Client: The target is twitching motility protein PilT: MIKLIVGTKGSGKTKAMIDMINDSVKTSKGNVVVVEKGMKLTYEVPNAARLIDLDEYKIAGGEMLYGFVAGLLASNYDITDLYIDGILKVLDHDINRLGVVLDEIAAAAGNSIKVTVTVSADEAALPHDVKKYL

The starting nanobody is: EVQLVESGGGLVQPGGSLTLSCAASGFTFIFYYMAWYRQAPGKKRELVAGINRGGSASYADSVKGRFTISRDNAKNSVYLQMNSLRAEDTAVYYCAAFGEDDDTGEEYLYWGQGTLVTVSS

Structure prediction before any mutation:
């Protein structure tokens, strides 16, 4: 199950995600993992959540991101909540690739893992195949 | 200041062709994903075509085979060749650029002002 948080700078996107992460660590019965590109969330994410910086593993492009996420989920079945920040940065801002990557991540997560993805674009910029996740 | 200036819109008959141009300034053009969007009256804005930094293009299903996006990095310009135009292609067409602030790493989306394409008999 994928939920999108969409917005450009000043939209409240980051605050909304931080609020959701804080709720997840209080209510989840499993692990909460936050994956980001660029380590901008270090001081905002609660210690109970695991923060992973994609730059430490040189993850670039949609295929590598999917492989990393699939491996992460396969290696730790206790994950209940996954947050992904900076997905357009990983895609080099090729927003037309976003729908395929989200479909692959949704398949890897199945029905048991709640996935929240931030997208740094206004809703008007989202491709048609992404809008199903709104 | 970032500016995206579209041109080339106009009135055309069904089956006709138009070429849209977008001149970009105020950022390092070669590092940006560039795209064309369109918005018909009463409809939501939709992605039509995109082209990445390396020149690889992608298209909405509704325009595949009819439209071609290209970029000229020397002229800081992106183009949309529209062939076999249909009434349903009538819309305001917007140039868009996706990138990051060099200093902060914040992601940005820039929009042009739009150019009107009308496909009518």
């Amino acid at each position: 199950m994928i939920k999108l948080i969409v917005g450009t700078k000043g939209s409240g996107k980051t605050k909304a995600m931080i609020d959701m992460i804080n709720d997840s660590v209080k209510t989840s019965k499993g692990n909460v993992v936050v994956v980001e590109k660029g380590m901008k969330l270090t001081y905002e994410v609660p210690n109970a959540a695991r923060l992973i910086d994609l730059d430490e593993y040189k993850i670039a492009g949609g295929e590598m991101l999917y492989g990393f996420v699939a491996g992460l989920l396969a290696s730790n079945y206790d994950i209940t909540d996954l947050y992904i920040d900076g997905i357009l940065k990983v895609l080099d801002h090729d927003i037309n690739r976003l729908g395929v990557v989200l479909d692959e991540i949704a398949a890897a997560a199945g029905n048991s893992i709640k996935v929240t993805v931030t997208v740094s674009a206004d809703e008007a910029a989202l491709p048609h195949d992404v809008k199903k996740y709104l | 200041e970032v500016q995206l200036v579209e041109s080339g819109g106009g009135l055309v008959q069904p089956g006709g062709s138009l070429t849209l141009s977008c001149a970009a300034s105020g950022f390092t053009f070669i590092f940006y994903y560039m795209a064309w969007y369109r918005q018909a009256p009463g409809k939501k804005r939709e992605l039509v075509a995109g082209i990445n930094r390396g020149g690889s293009a992608s298209y909405a299903d509704s325009v595949k085979g009819r439209f071609t996006i290209s970029r000229d990095n020397a002229k800081n310009s992106v183009y949309l060749q529209m062939n076999s135009l249909r009434a349903e292609d009538t819309a305001v067409y917007y140039c868009a650029a996706f990138g990051e602030d060099d200093d902060t790493g914040e992601e940005y989306l820039y929009w042009g002002q739009g150019t009107l394409v009308t496909v009518s008999s």

Consultant: Structures and mutation effects alike are inferred from computational predictions, not measured.

Client: Numbering each chain sequentially, what do the binder mutations R53Y and G105E do?

Consultant: R53 in CDR2 forms a salt bridge with target D92, and the backbone of G105 in CDR3 hydrogen-bonds to target K89. The candidate ranks worse than the parent sequence, meaning the best design so far, which here is the start. No reliable binding arrangement emerges. Tyrosine gives up the charge pairing and glutamate may constrain the loop, so either could be responsible.

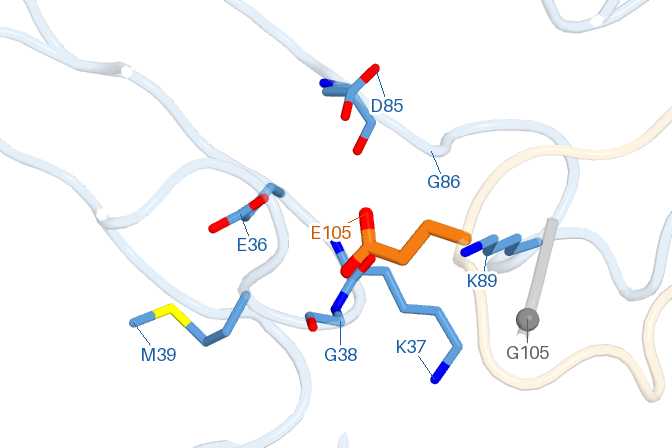
G105E overlaid on the parent's pose near target E36, D85 and K89, with the old side chain gray, the new one orange and target residues blue. Throughout, dashed lines are the polar contacts of just the one model drawn; a bond that most other predictions lack is treated as absent in the text.

Client: What about F98Y?

Consultant: The binder's F98, in CDR3, rests against target H93, I95 and A125. This candidate ranks worse, and its placement is uncertain. Since tyrosine adds only a hydroxyl, this largely nonpolar patch may lack either the room or a hydrogen-bond partner for it.

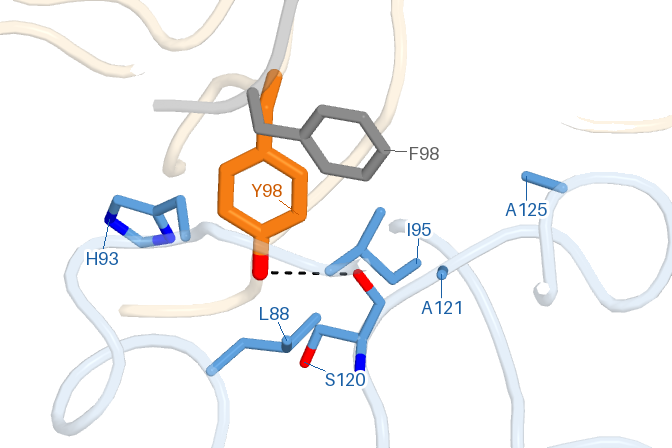
F98Y beside target L88, H93, I95 and A125.

Client: How does E107D fare with Y108V?

Consultant: Both are in CDR3. E107 lies against target K89 and hydrogen-bonds to target H93 and S120, while Y108 only grazes target K9. The pair ranks worse, with no dependable structure to inspect. The shorter aspartate may fall short of its partners, though valine could also contribute.

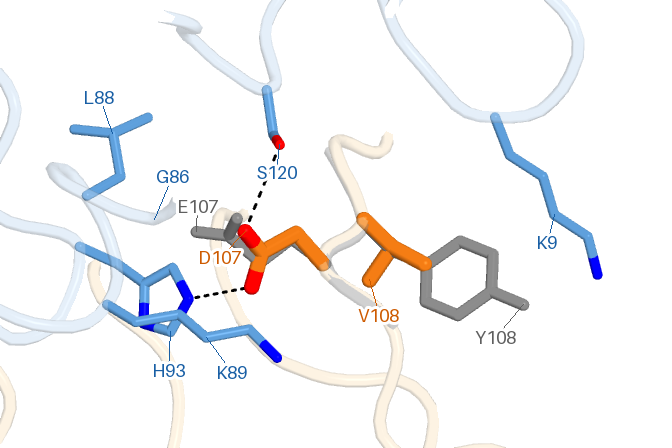
E107D and Y108V with target K9, K89, H93 and S120.

Client: And N52Y?

Consultant: N52 in CDR2 has only marginal contact with target D94. Tyrosine ranks worse and leaves the binding mode unresolved. A light contact need not mean spare room, and the large ring may crowd the interface or disturb the loop.

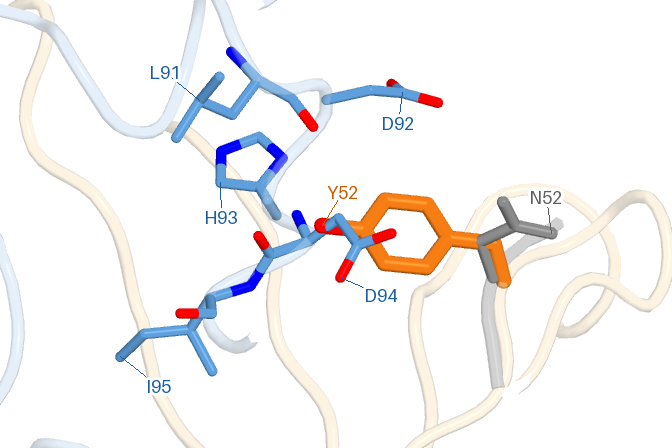
N52Y overlaid on the parent's pose near target D92, H93 and D94.

Client: What does E107D do alone?

Consultant: It shortens the CDR3 side chain that reaches target K89, H93 and S120, this time leaving binder Y108 intact. The candidate ranks worse and cannot be placed reliably. Aspartate keeps the charge but loses a methylene, which suggests that reach matters here and negative charge alone is insufficient.

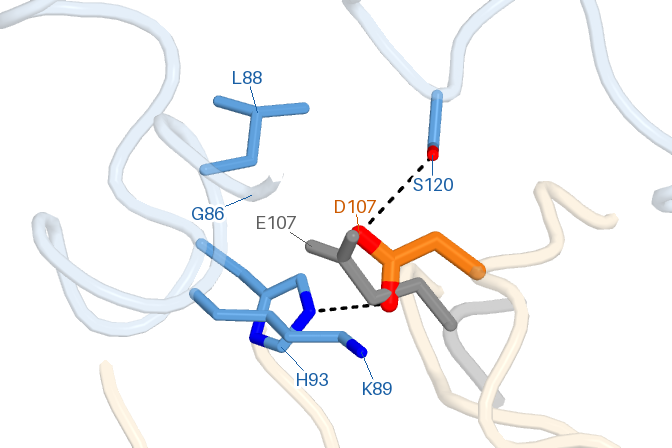
E107D near target K89, H93 and S120.

Client: Suppose Y33S is combined with R53W?

Consultant: Y33 in CDR1 lies across target H93, D94 and I95, and binder R53 pairs with target D92. This combination ranks worse, and its contacts are uncertain. Serine removes a broad aromatic surface and tryptophan cannot form the salt bridge; either loss might explain the result.

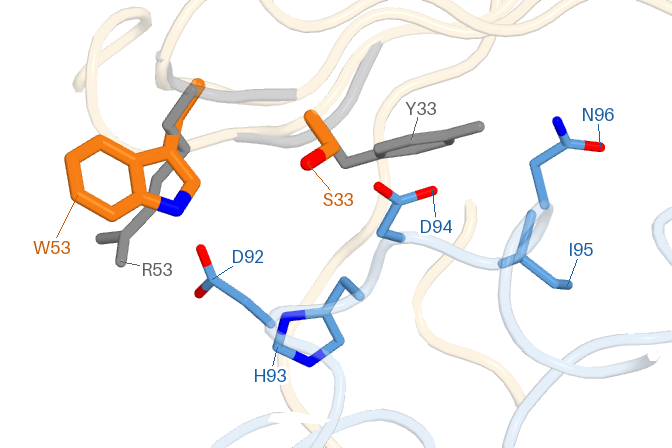
Y33S and R53W overlaid on the parent's pose along target D92 through N96.

Client: How about Y33E with G99N?

Consultant: Binder Y33 covers target H93 through I95, while G99 in CDR3 just brushes target H93. The candidate ranks worse, without a clear docking position. Glutamate could be repelled by target D94, or asparagine could be too large for the glycine's place.

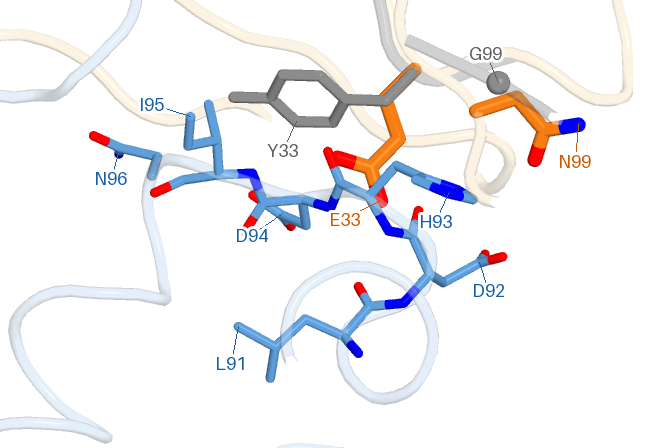
Y33E and G99N overlaid on the parent's pose near target H93, D94 and I95.

Client: What happens with G99A and E107L?

Consultant: In CDR3, G99 skims target H93, and E107 hydrogen-bonds to target H93 and S120 beside K89. Together the mutations rank worse, and no trustworthy complex emerges. Leucine's side chain cannot make those bonds, a plausible cost, although alanine's added methyl may matter too.

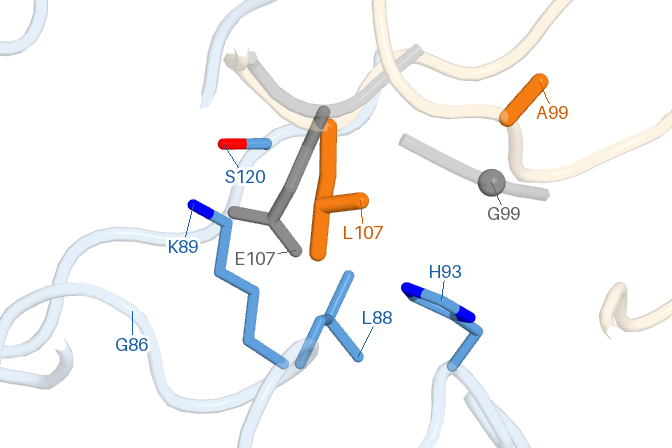
E107L and G99A with target K89, H93 and S120.

Client: What about Y108L?

Consultant: Y108 in CDR3 makes only glancing contact with target K9. Leucine ranks better, so this candidate becomes the parent sequence. L108 has no consistent target contact, and binder E107 loses its hydrogen bond to target H93. The contacts do not explain the gain.

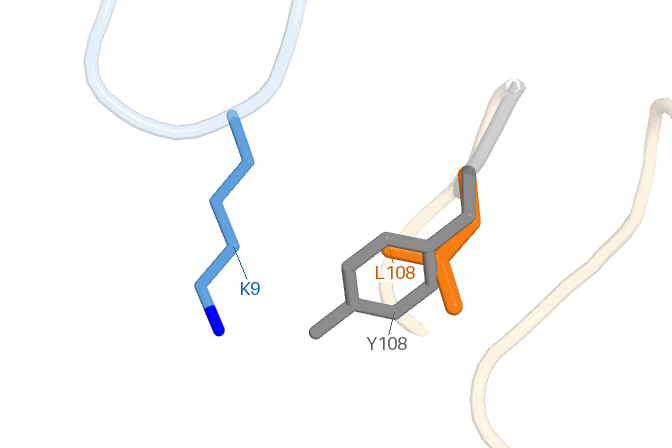
Y108L near target K9.

Client: How does F98Y behave with L108 in place?

Consultant: Binder F98 now sits against target I95 and A125. The candidate ranks far worse than the new parent sequence and has no well-defined placement. The same mutation is thus disfavored in both backgrounds, strengthening the inference that the hydroxyl suits this patch poorly.

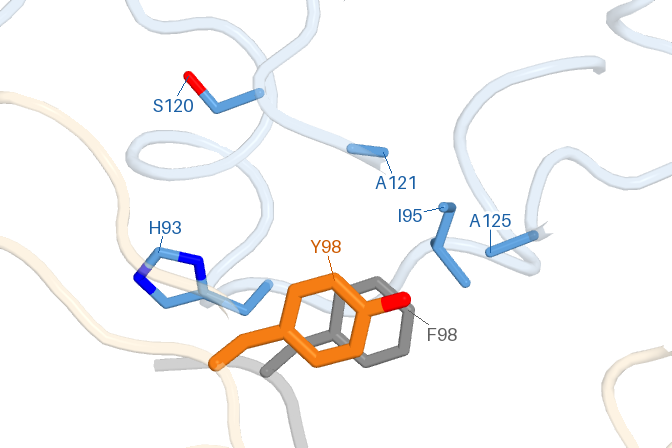
F98Y among target H93, I95, A121 and A125.

Client: And R53N together with F98L?

Consultant: Binder R53 supplies the salt bridge to target D92, and binder F98 the nonpolar contact with target I95 and A125. This pair ranks far worse, leaving the interface undetermined. Asparagine is shorter and neutral, while leucine stays hydrophobic but lacks the flat ring. Either or both may be costly.

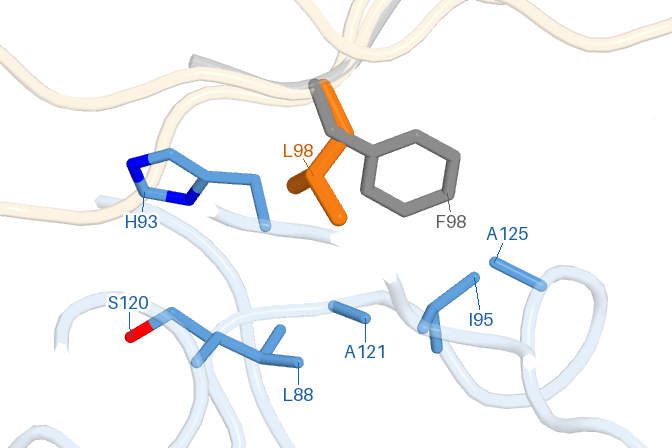
F98L overlaid on the parent's pose near target L88, I95 and A125.

Client: What do Y33F and D102E do?

Consultant: In this parent sequence, Y33 in CDR1 touches target H93 and D94 and hydrogen-bonds to the latter. D102 in CDR3 has no persistent target contact. The candidate ranks better, and both mutations carry forward alongside L108. F33 still touches both target residues without the hydrogen bond, so the ring appears sufficient. E102 makes no regular contact either, and neither mutation can be credited alone.

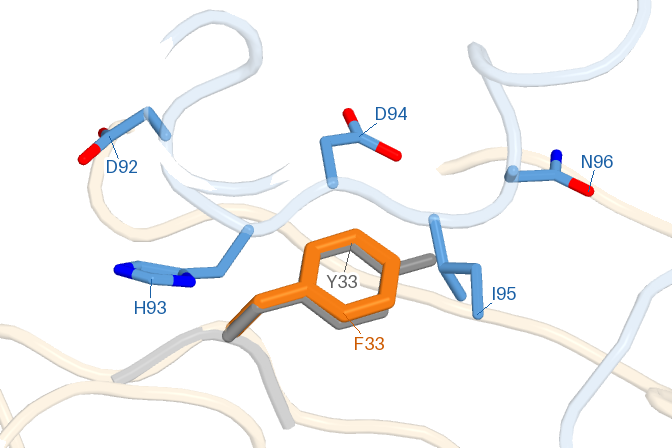
Y33F beside target H93, D94 and I95.

Client: How does G99T fare with E107Y?

Consultant: Binder G99 lightly touches target H93, while binder E107 lies against target K89 and hydrogen-bonds to target S120. The result ranks far worse, with no credible binding geometry. Tyrosine removes the negative charge beside the lysine, and branched threonine may distort CDR3; their effects cannot be separated.

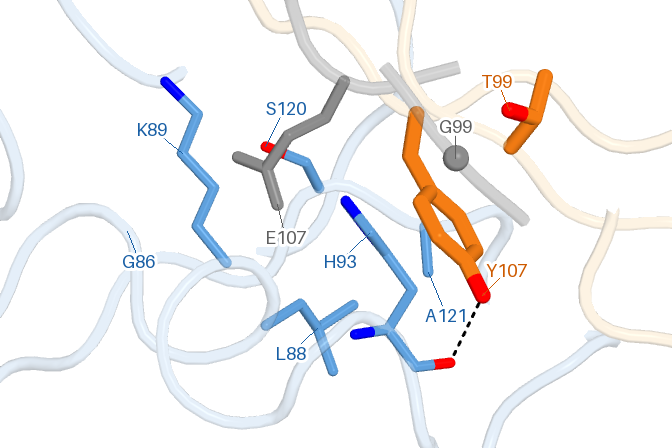
E107Y and G99T with target K89, H93 and S120.

Client: What if those positions get G99Y and E107H?

Consultant: The same contacts with target H93, K89 and S120 are involved. This candidate also ranks far worse, and its position is unresolved. Histidine can hydrogen-bond but does not reproduce glutamate's charge, and tyrosine may not fit where glycine does. Because G99 is never mutated alone, its importance remains uncertain.

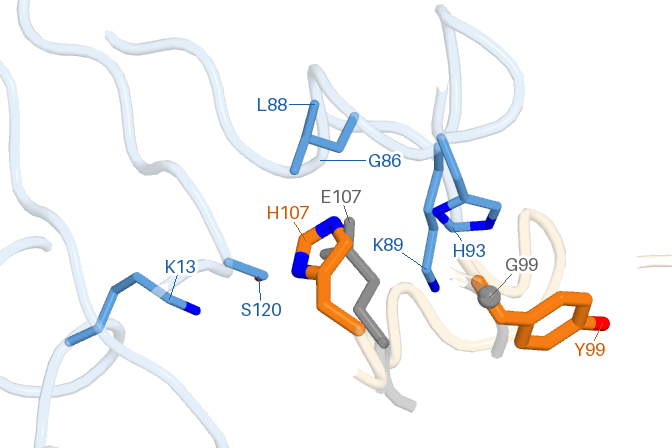
E107H and G99Y overlaid on the parent's pose near target K89, H93 and S120.

Client: What about N52S and S58R?

Consultant: In CDR2, N52 grazes target D94, and S58 hydrogen-bonds to target N96. The pair ranks far worse. S52 has no stable target contact, while R58 touches target N96 without the hydrogen bond and lies against target R97. Binder R53 also loses its close packing with target D92. Repulsion between binder R58 and target R97 is a likely contributor, though N52S may share the cost.

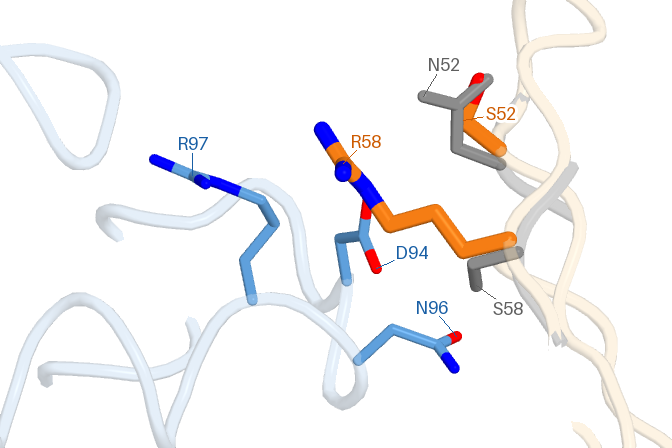
S58R and N52S with target D94, N96 and R97.

Client: And L108Q with L109F?

Consultant: In CDR3, L108 has no lasting target contact, and L109 touches target A121. This candidate ranks better and becomes the parent sequence. Q108 still lacks a consistent partner, but F109 spreads across target T8, A121, D122 and A125. Binder E107 regains contact with target H93, and framework W111 takes over from framework R45 against target A124. The ring's broader coverage plausibly explains the gain, but no candidate isolates it.

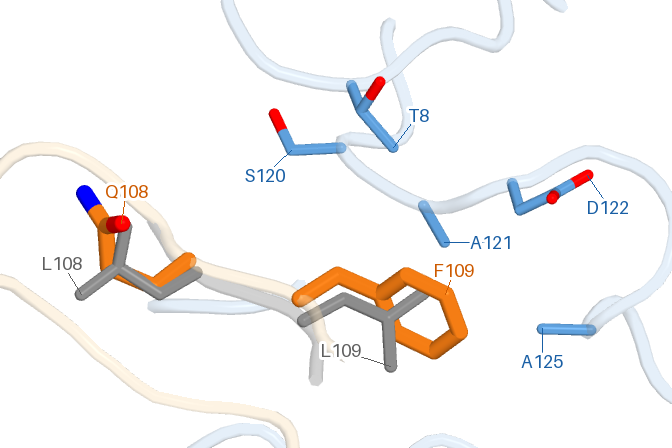
L109F and L108Q near target T8, A121, D122 and A125.

Client: How do G50L and R53K fare?

Consultant: Both are in CDR2, where G50 just brushes target N96 and R53 pairs with target D92. The candidate ranks far worse and yields no reliable complex. Lysine keeps the positive charge but lacks arginine's reach and forked hydrogen-bonding group, while leucine adds bulk that may not fit. The result cannot tell us whether lysine alone would be tolerated.

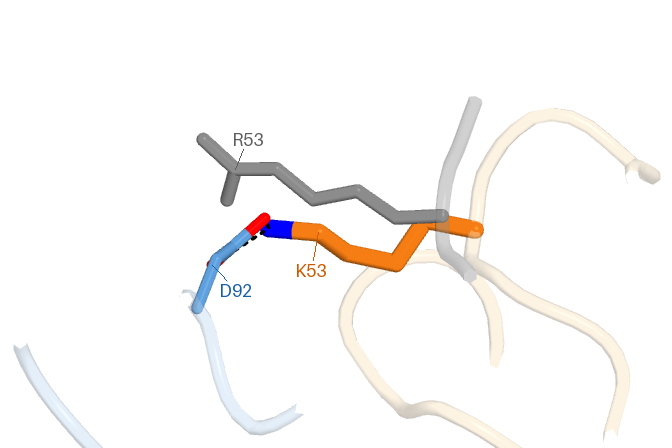
R53K beside target D92.

Client: Which design ranks best overall?

Consultant: The one carrying Y33F, D102E, Y108Q and L109F relative to the start: EVQLVESGGGLVQPGGSLTLSCAASGFTFIFYFMAWYRQAPGKKRELVAGINRGGSASYADSVKGRFTISRDNAKNSVYLQMNSLRAEDTAVYYCAAFGEDEDTGEEQFYWGQGTLVTVSS

It ranks far better than the starting nanobody, and its interface is predicted with confidence.

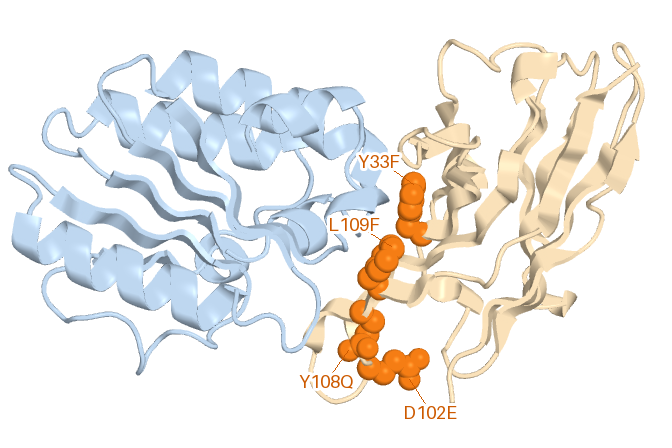
The whole final complex, with the target pale blue, the binder pale orange and side chains that differ from the start as orange spheres.

Client: So what does this target want from a binder?

Consultant: The predictions favor aromatic packing flanked by well-matched polar contacts. Phenylalanine suits binder position 33 against target H93 and D94, position 98 against target I95, and position 109 against target T8, A121, D122 and A125. The framework takes part too: Y37 hydrogen-bonds to the backbone of target A125, W111 does so to target D122, and L47 touches target P127.

Among polar residues, the favored design pairs binder R53 with target D92, the small binder S58 with target N96, and the long, acidic binder E107 with target K89, H93 and S120. The backbone of binder G105 also bonds to target K89. Binder E100 hydrogen-bonds to target H93, and binder E106 forms a salt bridge with target K9, although neither glutamate is varied.

Single mutations argue most clearly against tyrosine at binder positions 52 and 98 and against shortening E107. Paired mutations suggest, less firmly, keeping the ring at 33, arginine at 53 and glycines at 50, 99 and 105, and avoiding positive charge beside target R97.